# Design review: a minibinder for an EscG/YscG/SsaH family co-chaperone

## The starting design

The starting design is an 81-residue, four-helix minibinder set against an EscG/YscG/SsaH family type III secretion system needle protein co-chaperone from Pseudomonadota.

Target sequence, possibly one domain of the protein: MSPPSFPRLIVELSFAAVSQRLRPEVKEILAALPDWIDDPQQLARCEAMLLYSLGRYRAAAKRLAKLSADDCVQLRGLVLMKTQQMPNSLTPPESCS

Starting binder sequence: MTIKELIRALRSMGPAEVARDDVIRPVLKEAYERAQREYDEMKRRLARNDGDDDDDDIDDLRERIALMEAFIALIEQFGVD

Backbone model:
Amino acid sequence: MSPPSFPRLIVELSFAAVSQRLRPEVKEILAALPDWIDDPQQLARCEAMLLYSLGRYRAAAKRLAKLSADDCVQLRGLVLMKTQQMPNSLTPPESCS
Amino acid sequence: MTIKELIRALRSMGPAEVARDDVIRPVLKEAYERAQREYDEMKRRLARNDGDDDDDDIDDLRERIALMEAFIALIEQFGVD
Repeated sequence: MSPPSFPRLIVELSFAAVSQRLRPEVKEILAALPDWIDDPQQLARCEAMLLYSLGRYRAAAKRLAKLSADDCVQLRGLVLMKTQQMPNSLTPPESCS
Repeated sequence: MTIKELIRALRSMGPAEVARDDVIRPVLKEAYERAQREYDEMKRRLARNDGDDDDDDIDDLRERIALMEAFIALIEQFGVD
């Protein structure tokens, strides 16, 4: 069995940081991701995961839009749930602003 | 070694240095395995729920489990050949 790839190690680190609810560390990992992950699809997946964990649901949705609809299905469901609860959603505009 | 110290180390190293490192990789493996054990415990708590916990706590638990499962699925994409 080969040792884990560097991008896999980065995701494992992210998992540990999110599990411990370490927001500053998650933000640091997110900022470094473009330097660590070359594949645009994997980068989008990782960014979406970390953005969701930070409560940046619309930003996570933007990253997922770069991926096919059958990619990251569980995360897409979570993001959809959260973005439907936010003000200024994609539903028809309201005049309450 | 803390998560913050791991981040600093990884930012200063290239992938080749990380691949050869005998300190960073075992520490990260331990942190990852602890996170997996927490995930397993959350699943056991959900499976054994017989109405002792509040509904709000169960909803939070389900959301956390779903997020952890999404992470695990992503990690597995990197390791399969």

All structures and binding changes described here are computed predictions, with no laboratory measurement behind them.

Binder helix 1 lays I3, L6 and I7 against target L13, while helix 3 reaches target L9, L13 and F15. Helix 4 sets F71, L74, I75 and F78 on a surface that includes target V11, F15 and M49. Salt bridges join binder K4 to target E28 and binder E63 to target K82. Each variant is made from, and compared with, the best design so far, called the parent.

## Helices 3 and 4

If the binder takes on E38T+E63A, its engagement with the target will likely be about the same. Binder E38 in helix 3 gives up a hydrogen bond to target S19, and E63 in helix 4 loses its salt bridge to target K82. The shorter replacements hardly reach the target, which suggests that neither polar link is essential. The parent is unchanged.

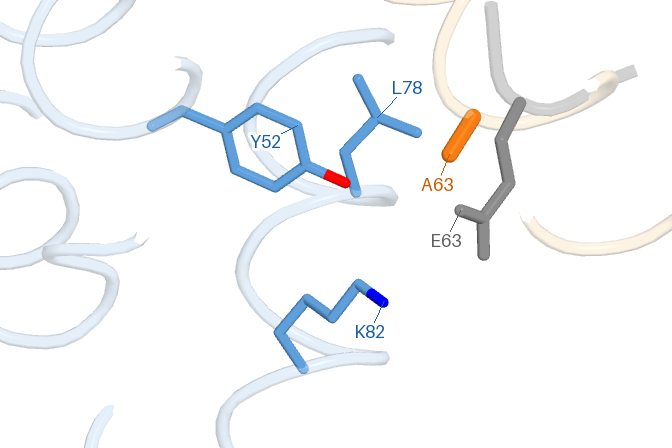
Binder E63A is shown with the old side chain in gray, the new one in orange, and target Y52, L78 and K82 in blue. Dashes in these pictures mark polar contacts in a single prediction; the text follows the consensus of the predictions, so the two can differ.

When A70S+F78L is modeled, the complex is stabilized, and this variant becomes the parent. In helix 4, S70 stays against target M49 but lacks alanine's backbone hydrogen bond to target Q74. Binder L78 meets target P7, R8, V11 and Q42, just as phenylalanine does. The smaller leucine may fit there more comfortably, but the contacts do not reveal which mutation helps.

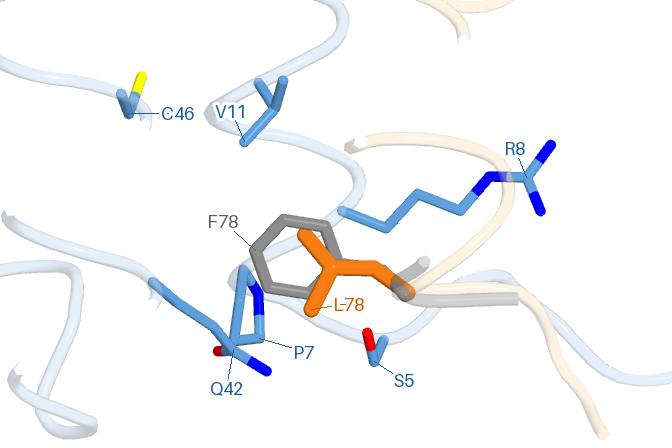
Binder F78L is shown among target S5, P7, R8, V11, Q42 and C46.

L28V is predicted to improve binding. In helix 3, valine keeps leucine's contacts with target L9 and L13 and adds target E12. Binder R25 gains target L9 and binder V80 gains target P3 and P4, although binder I7 leaves target L13. A shorter hydrophobic side chain may let the target's N-terminal region settle closer. The parent now carries L28V+A70S+F78L.

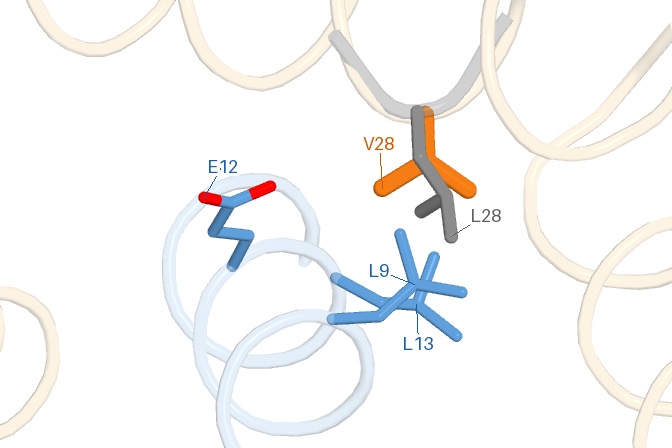
Binder L28V is shown beside target L9, E12 and L13.

## Helix 1 and the patch around target F15

With I7S+A35I, engagement will likely be severely impaired. Binder I7 in helix 1 rests on target E25, E28 and I29, of which serine retains only E25. In helix 3, isoleucine extends position 35 from target F15 to A16 and S19 as well. Lost nonpolar cover over target I29 is a plausible cause, though crowding by the new isoleucine could contribute. Neither mutation is kept.

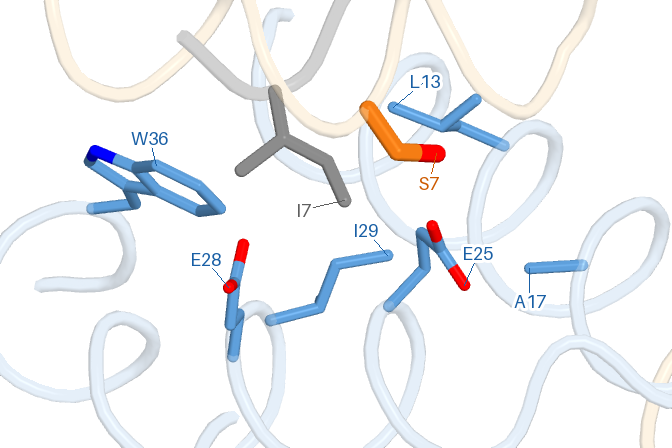
Binder I7S is shown with target residues including E25, E28 and I29.

Modeling R25F+F71M gives a less stable complex, so the parent stands. Phenylalanine at binder position 25 touches target P4 and L9 but cannot donate arginine's hydrogen bond to the P4 backbone. In helix 4, methionine keeps target S14, F15, V18 and M49 but loses V11 and L50, which the aromatic ring reaches. Either loss could account for the decline.

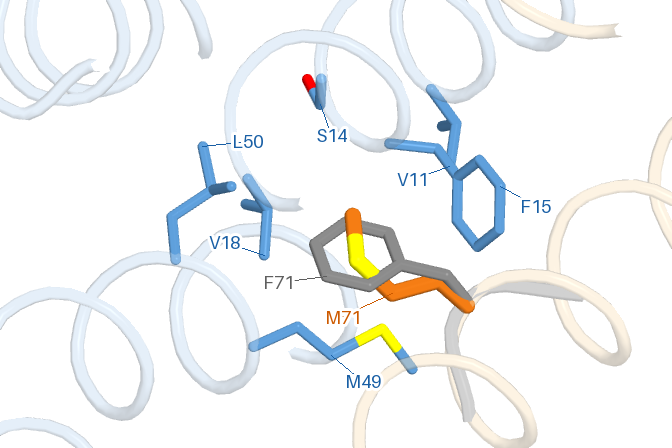
Binder F71M is shown among target V11, S14, F15, V18, M49 and L50.

L10M+R64A is predicted to weaken binding greatly and is dropped. Binder L10 in helix 1 only grazes target F6, L9, I10 and L13, whereas methionine presses against them. Alanine at binder position 64 removes a positive charge near target R21 and makes no lasting contact. Both changes look helpful, so the local contacts do not explain the result; farther away, binder V80 leaves the target's N-terminus.

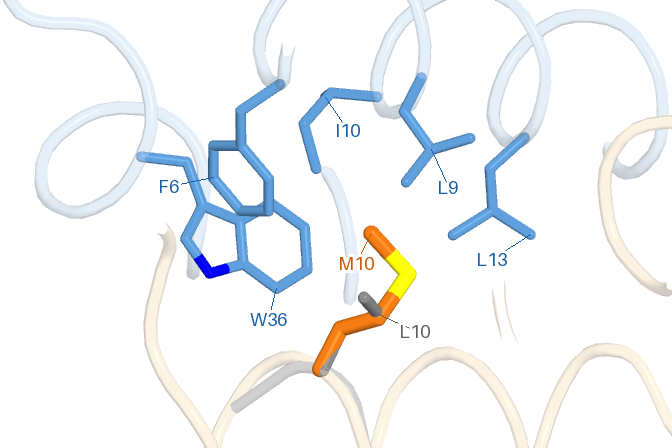
Binder L10M is shown with target F6, L9, I10, L13 and W36.

## The salt bridges of helices 1 and 4

If the binder takes on K4R+E63A, its engagement will likely be preserved. Arginine in helix 1 reproduces lysine's salt bridges to target E25 and E28. Alanine in helix 4 again forfeits the bridge to target K82 and loosens the contact with target L78. With no clear gain, the pair is not carried forward.

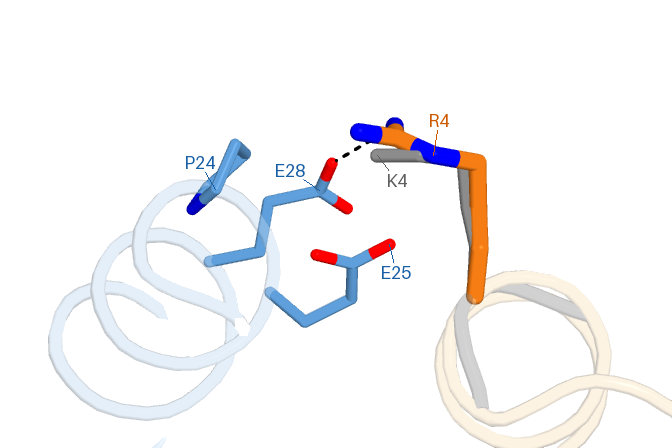
Binder K4R, from the paired variant, is shown beside target P24, E25 and E28.

When K4R is modeled alone, the complex is essentially unaffected. Either positive side chain pairs with target E25 and E28, and the parent keeps lysine. Comparison with the previous variant also indicates that binder E63 contributes little through its salt bridge.

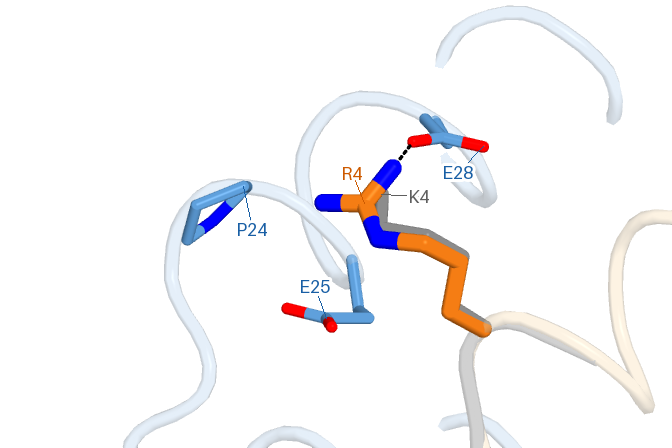
Binder K4R alone is shown beside target P24, E25 and E28.

## The surface around target R8 and V11

I75K+L78Q is expected to weaken binding sharply. In the parent, both helix 4 residues cover target V11, and binder I75 also touches target F15. Those contacts vanish. Lysine forms a salt bridge with target E12 but sits near the like charge of target R8, while glutamine hydrogen-bonds to target Q42. The new polar bonds apparently cannot repay the lost hydrophobic packing, and the parent stays.

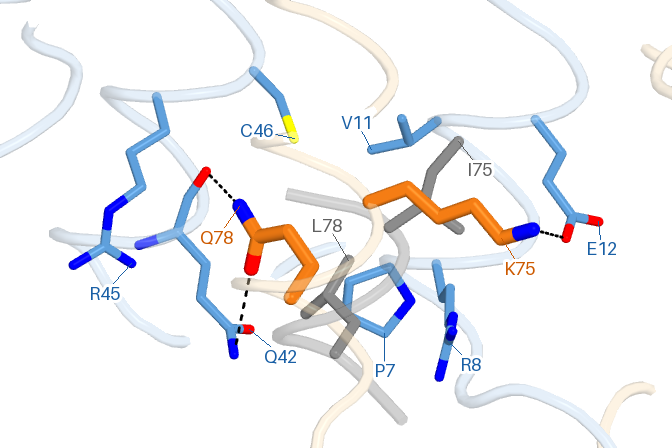
Binder I75K+L78Q is shown with target residues including R8, V11, E12 and Q42.

Given R11L+I75K, the binder will likely engage less well. Leucine in helix 1 keeps arginine's contact with target W36 and adds target E28 and I29, but binder I3 slips off target L13, A17 and E25. Lysine again trades target V11 and F15 for a salt bridge to E12. This repeat casts suspicion on I75K, although it is not tested alone. Both mutations are discarded.

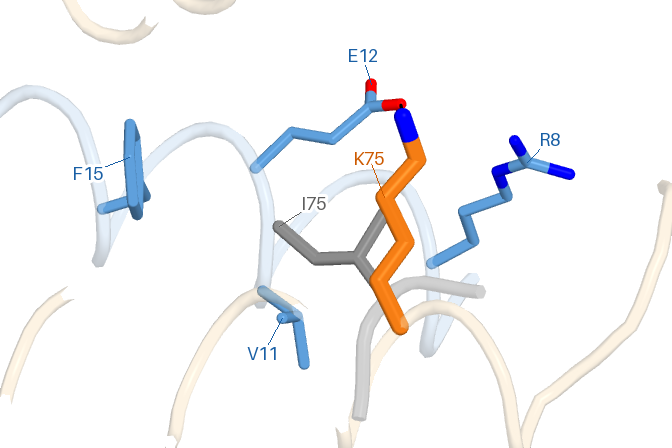
Binder I75K is shown among target R8, V11, E12 and F15.

When I3L+L78M is modeled, the complex is destabilized. Binder I3 spans target L13, A16, A17, L22 and E25, while leucine holds only A17 and L22. Methionine at binder position 78 meets the same target residues as leucine. The contacts point toward the altered branching in helix 1, without excluding a cost from methionine. The parent is retained.

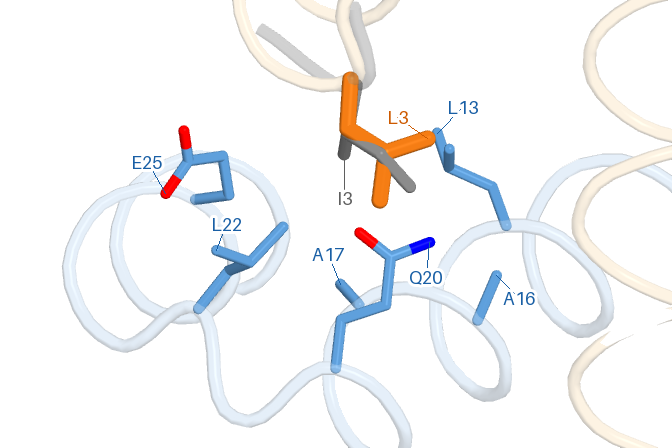
Binder I3L is shown with target L13, A16, A17, Q20, L22 and E25.

E76D+L78Y greatly weakens predicted binding and is set aside. Binder E76 only brushes target R8, and aspartate has no stable partner. Tyrosine keeps leucine's neighbors, target P7, R8, V11 and Q42, but nearby binder V80 loses target S2, P3 and P4. The larger, hydroxyl-bearing ring may displace this end of the binder, though aspartate's poorer helix propensity could also matter.

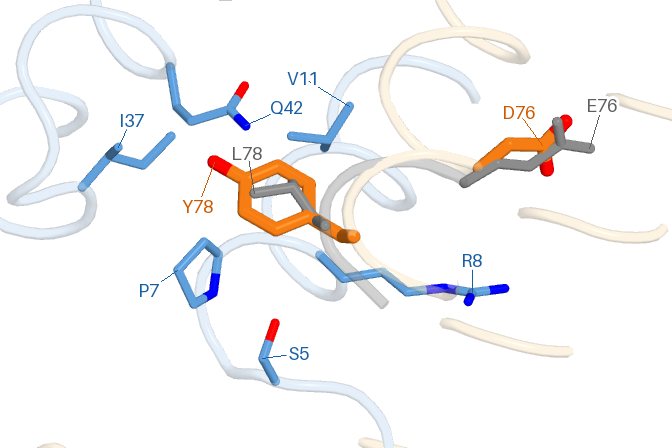
Binder E76D+L78Y is shown with target residues including P7, R8, V11 and Q42.

## The polar flank of helix 4

If the binder takes on Q77E, its engagement will likely be impaired. Glutamine scarcely reaches target R45, whereas glutamate forms a salt bridge with it, so the contacts do not account for the decline. One possibility is that stripping water from the charges costs more than pairing them returns. Binder Q77 stays.

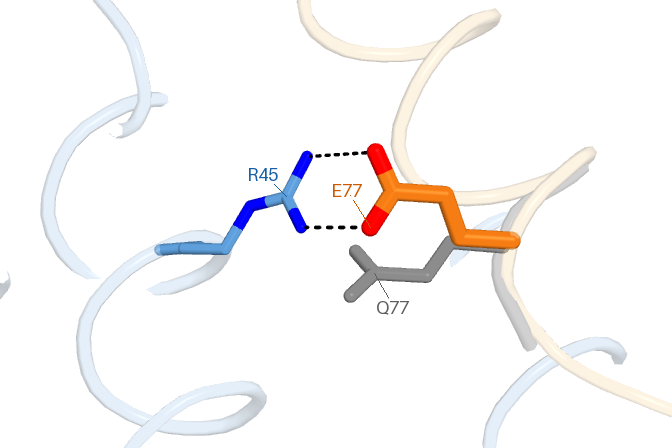
Binder Q77E is shown next to target R45.

In the model of E69Y, the complex is about as stable as before. Binder E69 hydrogen-bonds to target Q74, and tyrosine leans against that residue instead, while binder E63 picks up a hydrogen bond to target Y52. The exchange appears roughly even and is not adopted.

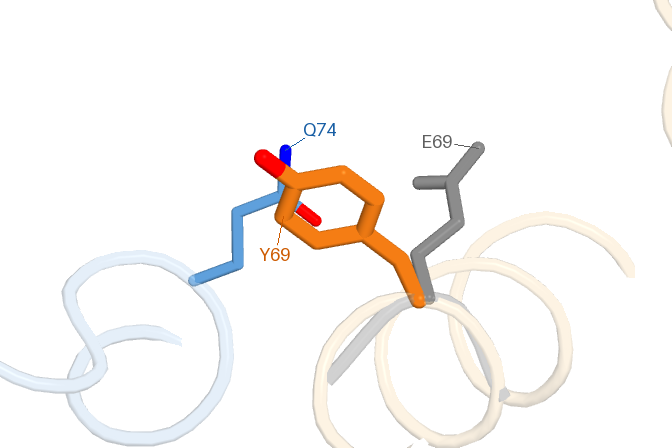
Binder E69Y is shown next to target Q74.

## The surface around target L9 and L13

I3N is predicted to weaken binding severely. Asparagine in helix 1 keeps target L22 and E25 but abandons L13, A16 and A17, and binder K4 loses its bridge to target E28. As a lone mutation, this ties the loss to position 3, probably because a polar amide suits a leucine and alanine surface poorly. The parent keeps isoleucine.

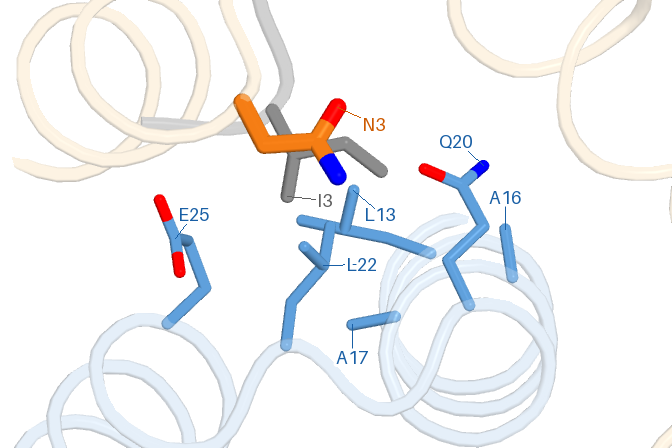
Binder I3N is shown among target L13, A16, A17, Q20, L22 and E25.

With L10V+V28H, engagement will likely be much poorer. Histidine in helix 3 gains a hydrogen bond to target E12 but loses valine's contact with target L13, which binder I3 also leaves. Valine at binder position 10 turns glancing contacts with target F6 and W36 into packing. Uncovering hydrophobic target L13 may be the cost, but the mutations cannot be separated, and neither is kept.

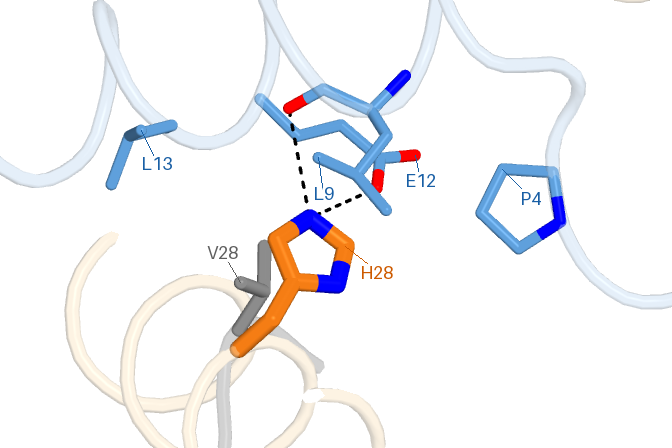
Binder V28H is shown with target P4, L9, E12 and L13.

When L10A+E63P is modeled, the complex is strongly destabilized, and the parent stands. Alanine in helix 1 contacts only target W36, where leucine skims a wider hydrophobic patch. Proline loses glutamate's contacts with target L78 and K82. Since E63A tolerates a similar loss, the likelier causes are proline distorting helix 4, the removal of binder L10, or both.

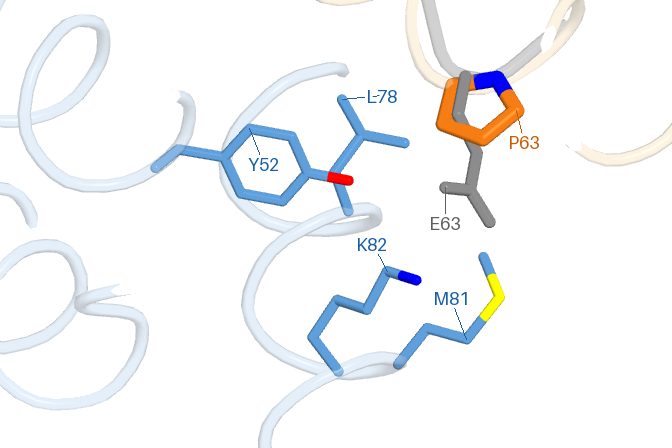
Binder E63P is shown beside target Y52, L78, M81 and K82.

## The whole interface

The best design is the starting binder with L28V+A70S+F78L. Its predicted binding is far better than the start's, and its interface is modeled with confidence.

Final binder sequence: MTIKELIRALRSMGPAEVARDDVIRPVVKEAYERAQREYDEMKRRLARNDGDDDDDDIDDLRERIALMESFIALIEQLGVD

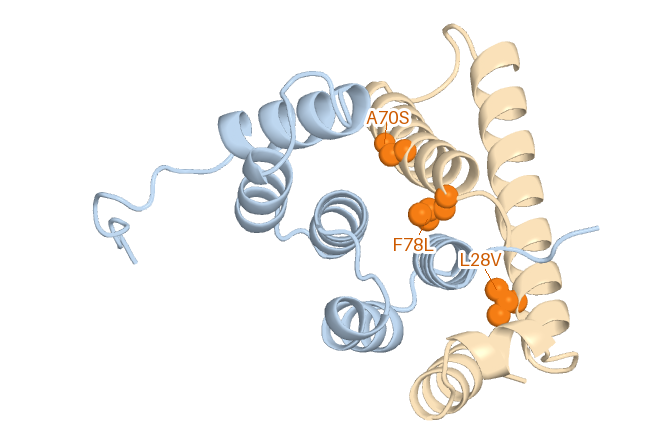
The final complex is shown with the target in pale blue, the binder in pale orange, and the side chains of L28V, A70S and F78L as orange spheres.

The predictions favor well-fitted hydrophobic side chains on two target surfaces. Around target L9, L13 and I29, they favor isoleucine at binder position 3 and compact valine at 28, each supported by a single mutation. Paired variants also argue, less directly, for keeping binder I7 and L10, along with R25 and its bond to the target backbone.

Around target V11, F15 and M49, binder F71, L74, I75 and L78 carry the modeled interface. The preference appears to be an aromatic ring at 71, a branched nonpolar residue at 75 and leucine at 78, accompanied by S70. That evidence comes entirely from paired mutations, and position 74 is untested.

The polar positions allow more freedom: binder position 4 accepts lysine or arginine, 38 threonine, 63 alanine and 69 tyrosine. The predictions argue against polar residues at binder positions 3, 7, 28, 75 and 78, a large ring at 78, and proline within helix 4. They also favor preserving hydrophobic packing over trading it for an extra salt bridge or hydrogen bond.